# Nanobody variants against holo-[acyl-carrier-protein] synthase

Target, holo-[acyl-carrier-protein] synthase from Saccharospirillaceae: MKGIGTDIVQIERIEQTLAKQGERFIRRILTEPEQALYHQRHQSIRFLANRFAAKEAISKALGTGISGGIRFTDIEVIPNAQGMPCVSLYNQAKLQLDSLQAEHVLVSLSDEKAYCVAFATCL

Starting nanobody (VHH): DVQLVESGGGLVQPGGSLRLSCVASGFTISSFLTGWVRQAPGKGLEWVSEIYSTGYKDYADSVKGRFAISRDNAKNTLYLQMNRLKPEDTAVYYCARGEVFFLRIEYAGQGTQVTVSS

Predicted complex (target, then binder):
Amino acid sequence: MKGIGTDIVQIERIEQTLAKQGERFIRRILTEPEQALYHQRHQSIRFLANRFAAKEAISKALGTGISGGIRFTDIEVIPNAQGMPCVSLYNQAKLQLDSLQAEHVLVSLSDEKAYCVAFATCL
Amino acid sequence: DVQLVESGGGLVQPGGSLRLSCVASGFTISSFLTGWVRQAPGKGLEWVSEIYSTGYKDYADSVKGRFAISRDNAKNTLYLQMNRLKPEDTAVYYCARGEVFFLRIEYAGQGTQVTVSS
């Protein structure tokens, strides 16, 4: 295990931010493939909150957080055929993974009415 | 200790320009996500612009094309060049470190007043 990160996100906070920022918020958080999923999921606030929490957790597992030059769109989480979240890293996020001598990122997500939580590890 | 100190605000006529400066101490500015937020009279904080450690820059729609964020790593200083200023740009401008777009701010300065009025 080369790194671990967690994040918890209040869904209402995501909803409020989306109301203020609109489509710019979506494009800041989601890659184009993830935006397609977001629309397929009927623009679910829960989907958006889960991706925000996942990418925060992944950036923490990389040791930098987003403030270390990793953008939300450098991290992509797409479910596989079994519905498991699969992580792809690009640009600075990929470079950071390589600097840790890690090969994989795993993420696990859970949520309730008010909150989303994510755990991530680099292997 | 981390500090951010803004300067360069003032009174300017519509259509005018100002350059804001923010001197950082206690951290290397090029290693963190930093940017500018503003607070107009009677309103909440509004994200204006940010720059990533990699040099990637982003701007609020209301200022895009008029404002330019930059930094001088040798002086550990962040800048905001504000052109074609409008009365609605009147606000206290804060330099911040953190996920500035999301208003997840770790540190901010004291602010500098910008007033755009005839």
């Amino acid at each position: 295990m080369k790194g671990i990160g967690t994040d918890i996100v209040q869904i209402e906070r995501i909803e409020q931010t989306l109301a203020k920022q609109g489509e710019r918020f979506i494009r800041r958080i989601l890659t184009e493939p993830e935006q397609a999923l977001y629309h397929q999921r009927h623009q679910s606030i829960r989907f958006l909150a889960n991706r925000f929490a996942a990418k925060e957790a992944i950036s923490k597992a990389l040791g930098t957080g987003i403030s270390g030059g990793i953008r939300f769109t450098d991290i992509e989480v797409i479910p596989n055929a079994q519905g498991m979240p699969c992580v792809s890293l690009y640009n600075q996020a990929k470079l950071q993974l390589d600097s840790l001598q890690a090969e994989h990122v795993l993420v696990s997500l859970s949520d309730e009415k008010a909150y989303c939580v994510a755990f991530a590890t680099c292997l | 200790d981390v500090q951010l100190v803004e300067s360069g605000g003032g009174l300017v006529q519509p259509g005018g320009s100002l350059r804001l400066s923010c001197v950082a101490s206690g951290f290397t500015i090029s290693s963190f996500l930093t940017g500018w937020v503003r607070q107009a009279p009677g309103k909440g904080l509004e994200w204006v612009s940010e720059i990533y450690s990699t040099g990637y820059k982003d701007y609020a729609d209301s200022v895009k094309g008029r404002f330019a964020i930059s930094r001088d790593n040798a002086k550990n200083t962040l800048y905001l060049q504000m052109n074609r200023l409008k009365p609605e740009d009147t606000a206290v401008y804060y330099c911040a470190r953190g996920e500035v777009f999301f208003l997840r701010i770790e540190y901010a300065g004291q602010g500098t007043q910008v007033t755009v009025s005839s």

The site on the target includes a hydrophobic patch of helical residues (F25, I29, F52 and F72), the arginines R13, R24 and R28, the acidic D7 and E56, and a glycine-rich loop from S67 to R71. Residues are numbered sequentially along each chain, without an antibody scheme.

The structures here are predicted, and the binding outcomes come from scoring their interfaces, with nothing measured. Each variant is made from and compared with the parent, the best design so far.

## The glycine-rich loop and the R13 edge

The binder replacement F32Y is predicted to improve binding. F32 only grazes target S67, whereas Y32 rests against target G68, where the lack of a side chain may let a ring approach the backbone. The gain comes even though binder Y52 leaves target G69 and binder S53 loses its hydrogen bonds to the loop. This variant becomes the parent.

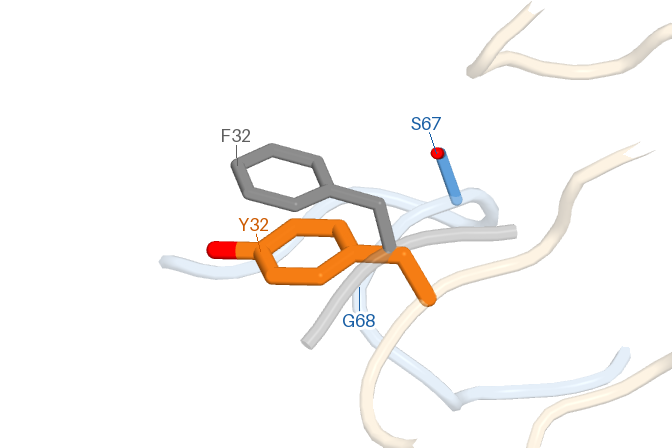
F32Y beside target S67 and G68, with the old side chain gray, the new one orange and target residues blue. The close-ups each come from a single predicted structure, whose polar contacts are dashed; the description keeps to bonds found in a majority of the models.

S53N is inferior by the score, so the parent stands. Binder S53 has only a glancing contact with target G69, and the asparagine cannot be placed reliably, which leaves the decline unexplained.

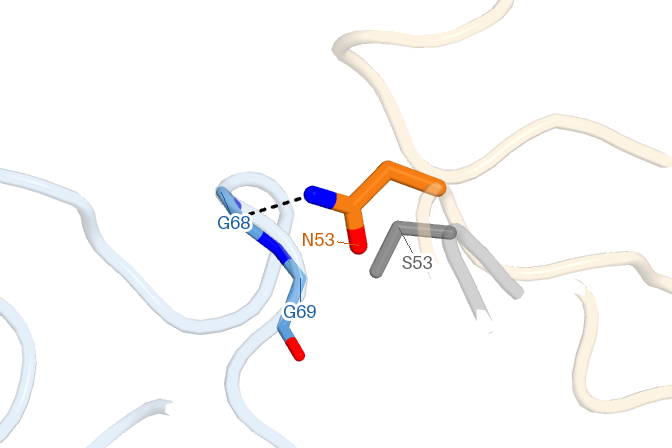
S53N near target G68 and G69.

The L103G variant is predicted to be tolerated, scoring about level with the parent, and is not carried forward. The leucine just reaches target R13, while the glycine hydrogen-bonds to it through the backbone. In this parent, the leucine side chain appears to contribute little.

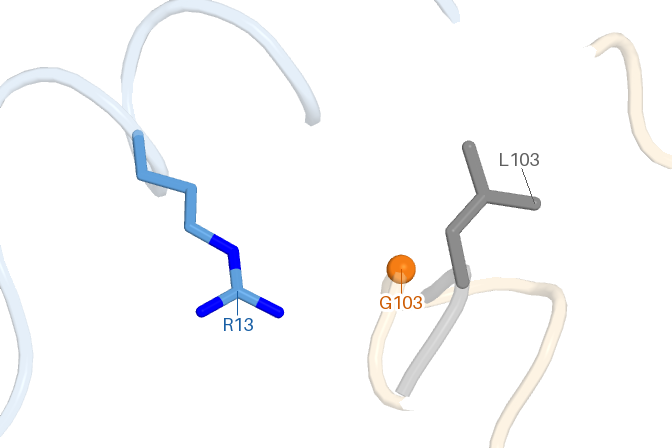
L103G next to target R13.

Together, S31W and Y32T are predicted to be severely damaging, and neither is kept. In the parent, S31 skims target S67, G68 and G69, and Y32 lies against G68. Both new residues have uncertain positions. Crowding by tryptophan and loss of the tyrosine ring are plausible causes that this variant cannot separate.

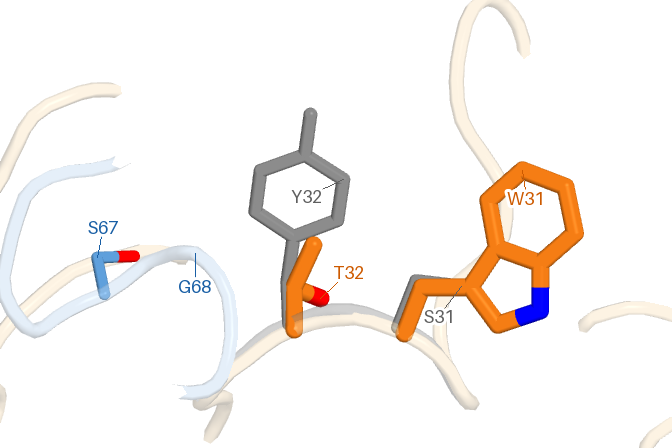
S31W and Y32T laid onto the parent's pose, with target S67 and G68.

Pairing S31L with T54D gives a variant that is superior by the score. L31 skims the loop much as serine does. T54 has no consistent partner in the parent, but D54 forms a salt bridge with target R71, and binder K64 no longer sits near the like charge of target R24. Better charge matching is a reasonable explanation, although neither replacement is tested alone. Both pass into the parent.

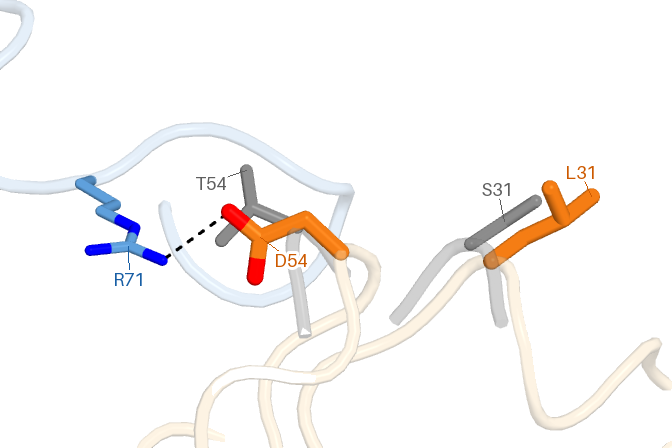
S31L and T54D with target R71.

L103D is predicted to impair binding greatly and is dropped. The parent's L103 now makes a backbone hydrogen bond to target R13, while the aspartate has no dependable placement. Since glycine is tolerated here in an earlier parent, the cost may lie more in bringing a carboxylate near the hydrophobic patch than in removing leucine.

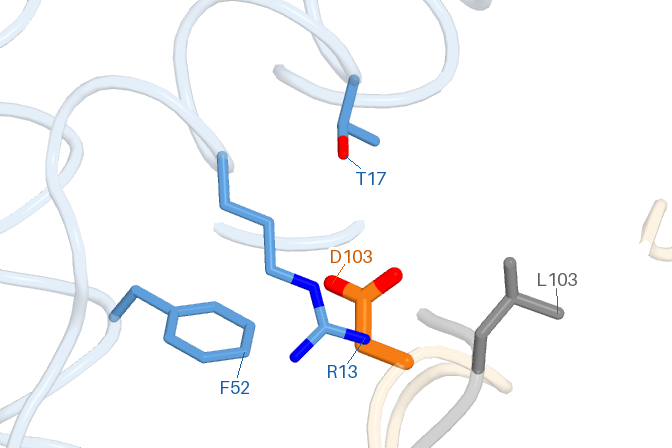
L103D superimposed on the parent's pose, with target R13, T17 and F52.

A variant carrying S53N and Y56R is inferior by the score and is set aside. N53 brushes more of the loop than serine does. R56 lies against target R71 as the tyrosine does, but brings positive charges together. Binder L33 loses its hold on target S67, and binder Y52 shifts from target R71 to R28. Repulsion may contribute, though S53N also scores poorly alone.

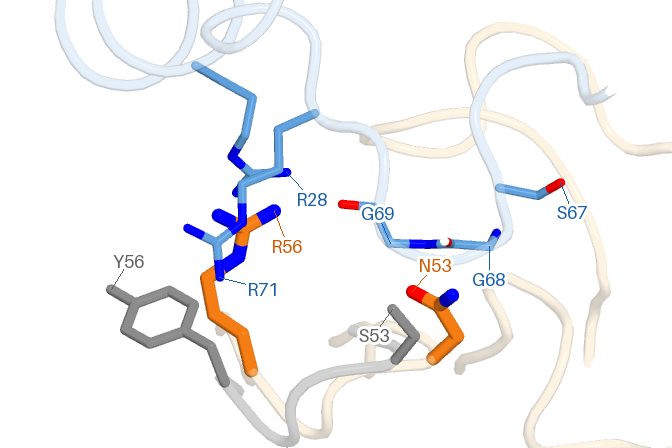
Y56R and S53N among target R28, S67, G68, G69 and R71.

## The hydrophobic patch

F102I combined with L103V is predicted to be damaging, leaving the parent unchanged. Binder F102 nestles among target F25, R28, I29, F52 and F72. Isoleucine keeps F25 and F52 but otherwise meets target R13 and T17, and both replaced positions lose their backbone hydrogen bonds to R13. These beta-branched side chains may fit the patch less well, but their separate effects are unknown.

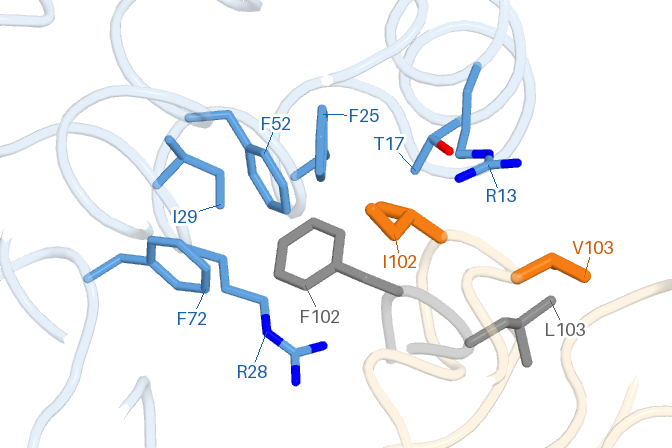
F102I and L103V with target R13, T17, F25, R28, I29, F52 and F72.

By the score, F101T is far inferior, and it is discarded. The phenylalanine spans target Q21, R24, F25 and R28, whereas the threonine's position is unresolved. A broad ring can cover both an aromatic neighbor and the aliphatic stems of long polar residues, which a small polar side chain probably cannot do.

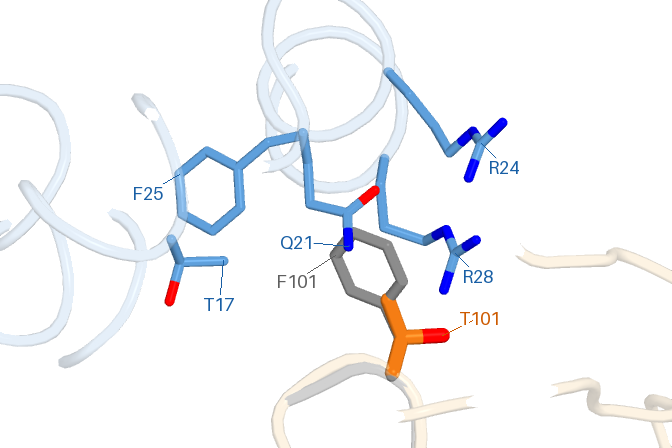
F101T laid onto the parent's pose, with target T17, Q21, R24, F25 and R28.

F102L is predicted to impair binding sharply, so phenylalanine stays. In place of the ring's extensive packing and the backbone hydrogen bond to target R13, leucine makes no lasting contact. Binder L33 also detaches from target S67. Hydrophobicity alone seems insufficient here, and the ring's reach or flat shape may matter.

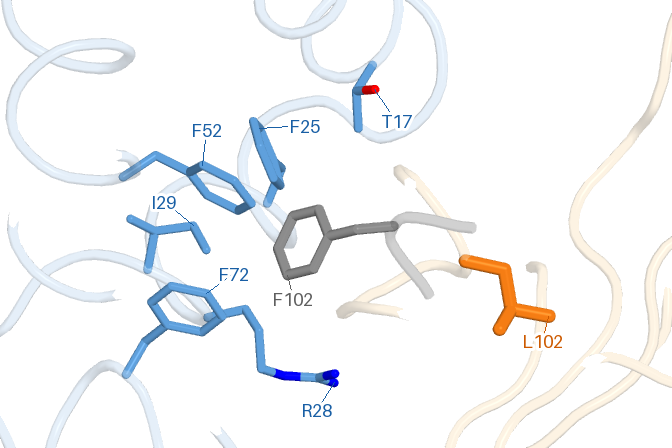
F102L beside target T17, F25, R28, I29, F52 and F72.

## R28 and the neighboring loop

Y56D is predicted to be advantageous and joins the parent. The position trades packing against target R71 for a salt bridge with target R28, while binder E50 loses its own bridge to R28. The loop contacts also rearrange: binder L33 releases target S67, binder Y32 settles against it, and binder L31 gains a backbone-to-backbone hydrogen bond with target G68. An acid plausibly suits this arginine-rich area, in keeping with the poorer score of the variant containing Y56R.

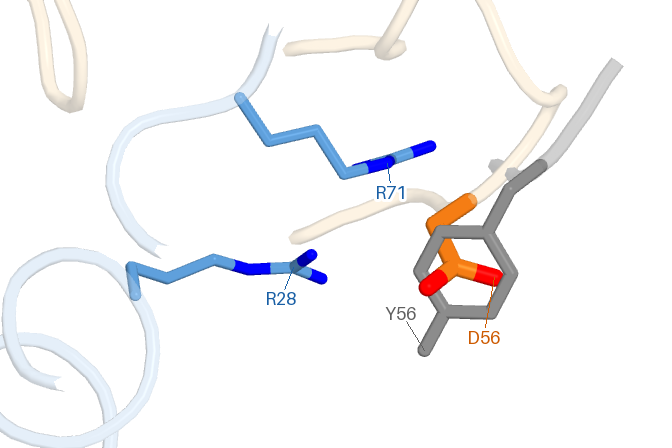
Y56D with target R28 and R71.

The double replacement D58N and F101S is predicted to be highly damaging and is not retained. In the parent, D58 forms a salt bridge with target R28, and F101 covers target T17, Q21, R24, F25 and R28. Neither new residue can be located with confidence. Given the F101T result, losing the ring could be enough, so the cost of neutralizing D58 remains unknown.

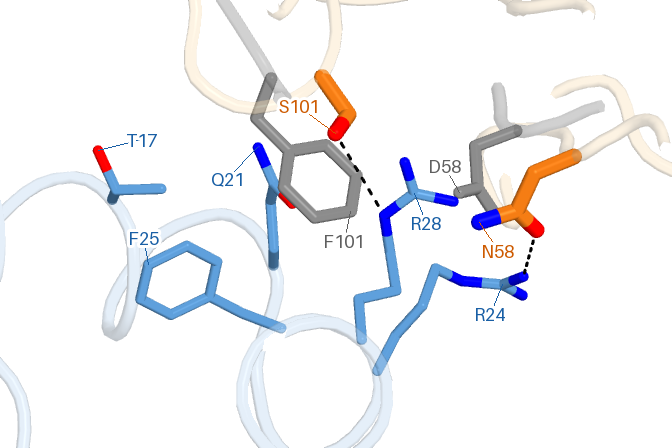
F101S and D58N superimposed on the parent's pose, with target T17, Q21, R24, F25 and R28.

S53H leaves predicted binding about the same, and the parent keeps serine. Where serine only brushes target G69, histidine hydrogen-bonds to its backbone and leans on both G69 and target R71. The added contacts bring no clear benefit, but they suggest that size alone is not asparagine's problem at this position.

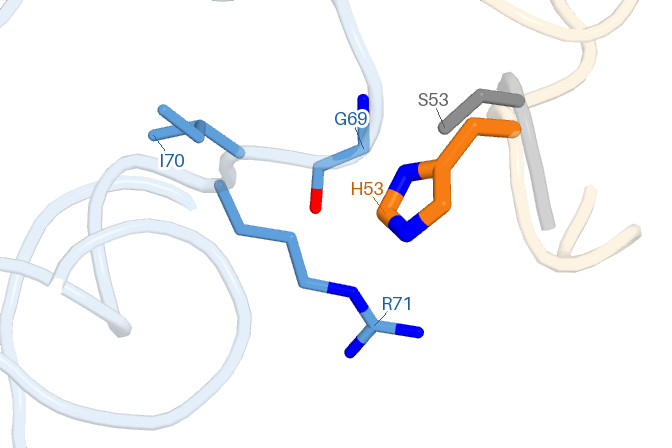
S53H beside target G69, I70 and R71.

With L31A and S53N together, the variant is inferior by the score and goes no further. Alanine loses the leucine's packing and backbone hydrogen bond at target G68, while N53 only grazes target G69 and R71. Binder E99 also stops packing against target F52 and E56. A looser hold on the loop may matter, but S53N could account for the decline by itself.

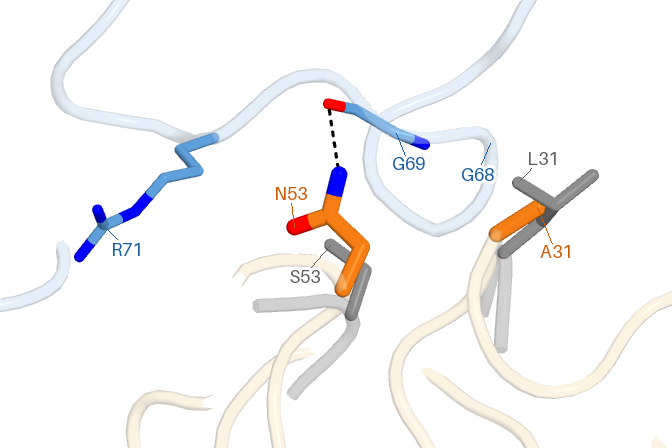
L31A and S53N near target G68, G69 and R71.

## The patch and the adjoining strand

V100I is predicted to improve binding and is carried forward. Valine contacts target R28 and F72, and isoleucine keeps both while also reaching target I29 and F52. Its extra carbon probably fills spare hydrophobic space while preserving valine's branching near the backbone.

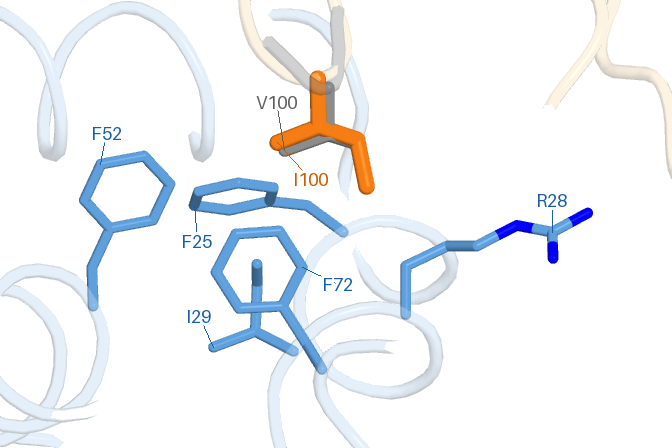
V100I among target F25, R28, I29, F52 and F72.

Combining L103G with R104S yields a variant far inferior by the score, and neither is adopted. In this parent, L103 lies against target R13, I14, T17, F25 and F52, while binder R104 forms a salt bridge with target D7 and a hydrogen bond to the backbone of target I8. Neither replacement has a trustworthy pose. The earlier tolerance of L103G might point to R104S, but the leucine is now much more engaged, so either loss could matter.

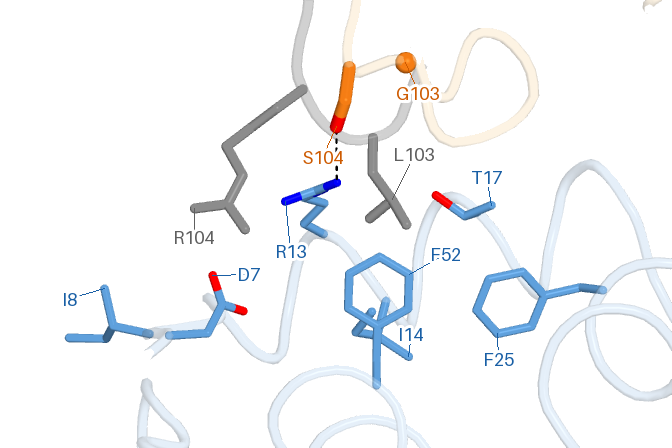
L103G and R104S laid onto the parent's pose, with target D7, I8, R13, I14, T17, F25 and F52.

## The whole interface

The best design overall carries S31L, F32Y, T54D, Y56D and V100I, and is far superior to the start by the score. Its interface is predicted with confidence.

Final sequence: DVQLVESGGGLVQPGGSLRLSCVASGFTISLYLTGWVRQAPGKGLEWVSEIYSDGDKDYADSVKGRFAISRDNAKNTLYLQMNRLKPEDTAVYYCARGEIFFLRIEYAGQGTQVTVSS

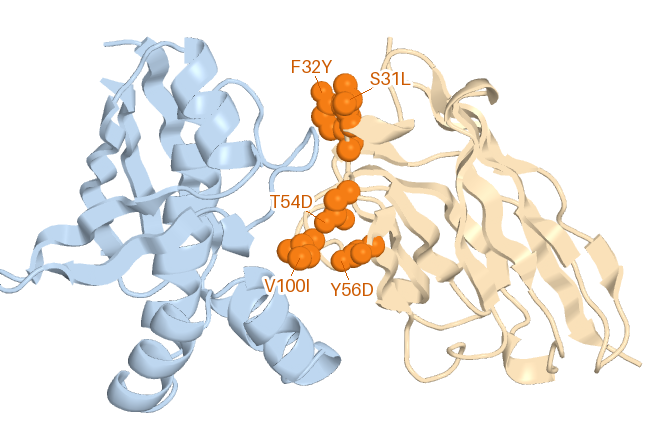
The final complex, with the target pale blue, the binder pale orange and the side chains that differ from the start as orange spheres.

The predictions favor a binder that covers the target's helical patch with large hydrophobic side chains: isoleucine at 100, phenylalanine at 101 and leucine at 103. They also favor keeping binder F102, although that evidence comes from an earlier parent and it is not among the final design's main contacts.

Around this core, the favored design matches charges, with binder D56 and D58 facing target R28 and binder R104 facing target D7. The case for binder D54 is less certain, since it arrives alongside S31L and its salt bridge does not persist in the final model. At the glycine-rich loop, binder Y32 supplies aromatic packing, while binder L31 and S53 hydrogen-bond to the target backbone.

On the binder, the predictions argue against small polar residues at 101, aliphatic substitutes for the ring at 102, aspartate at 103 and asparagine at 53. With less certainty about which replacement is responsible, they also disfavor arginine at 56, tryptophan at 31 paired with threonine at 32, and trimming 103 and 104 together.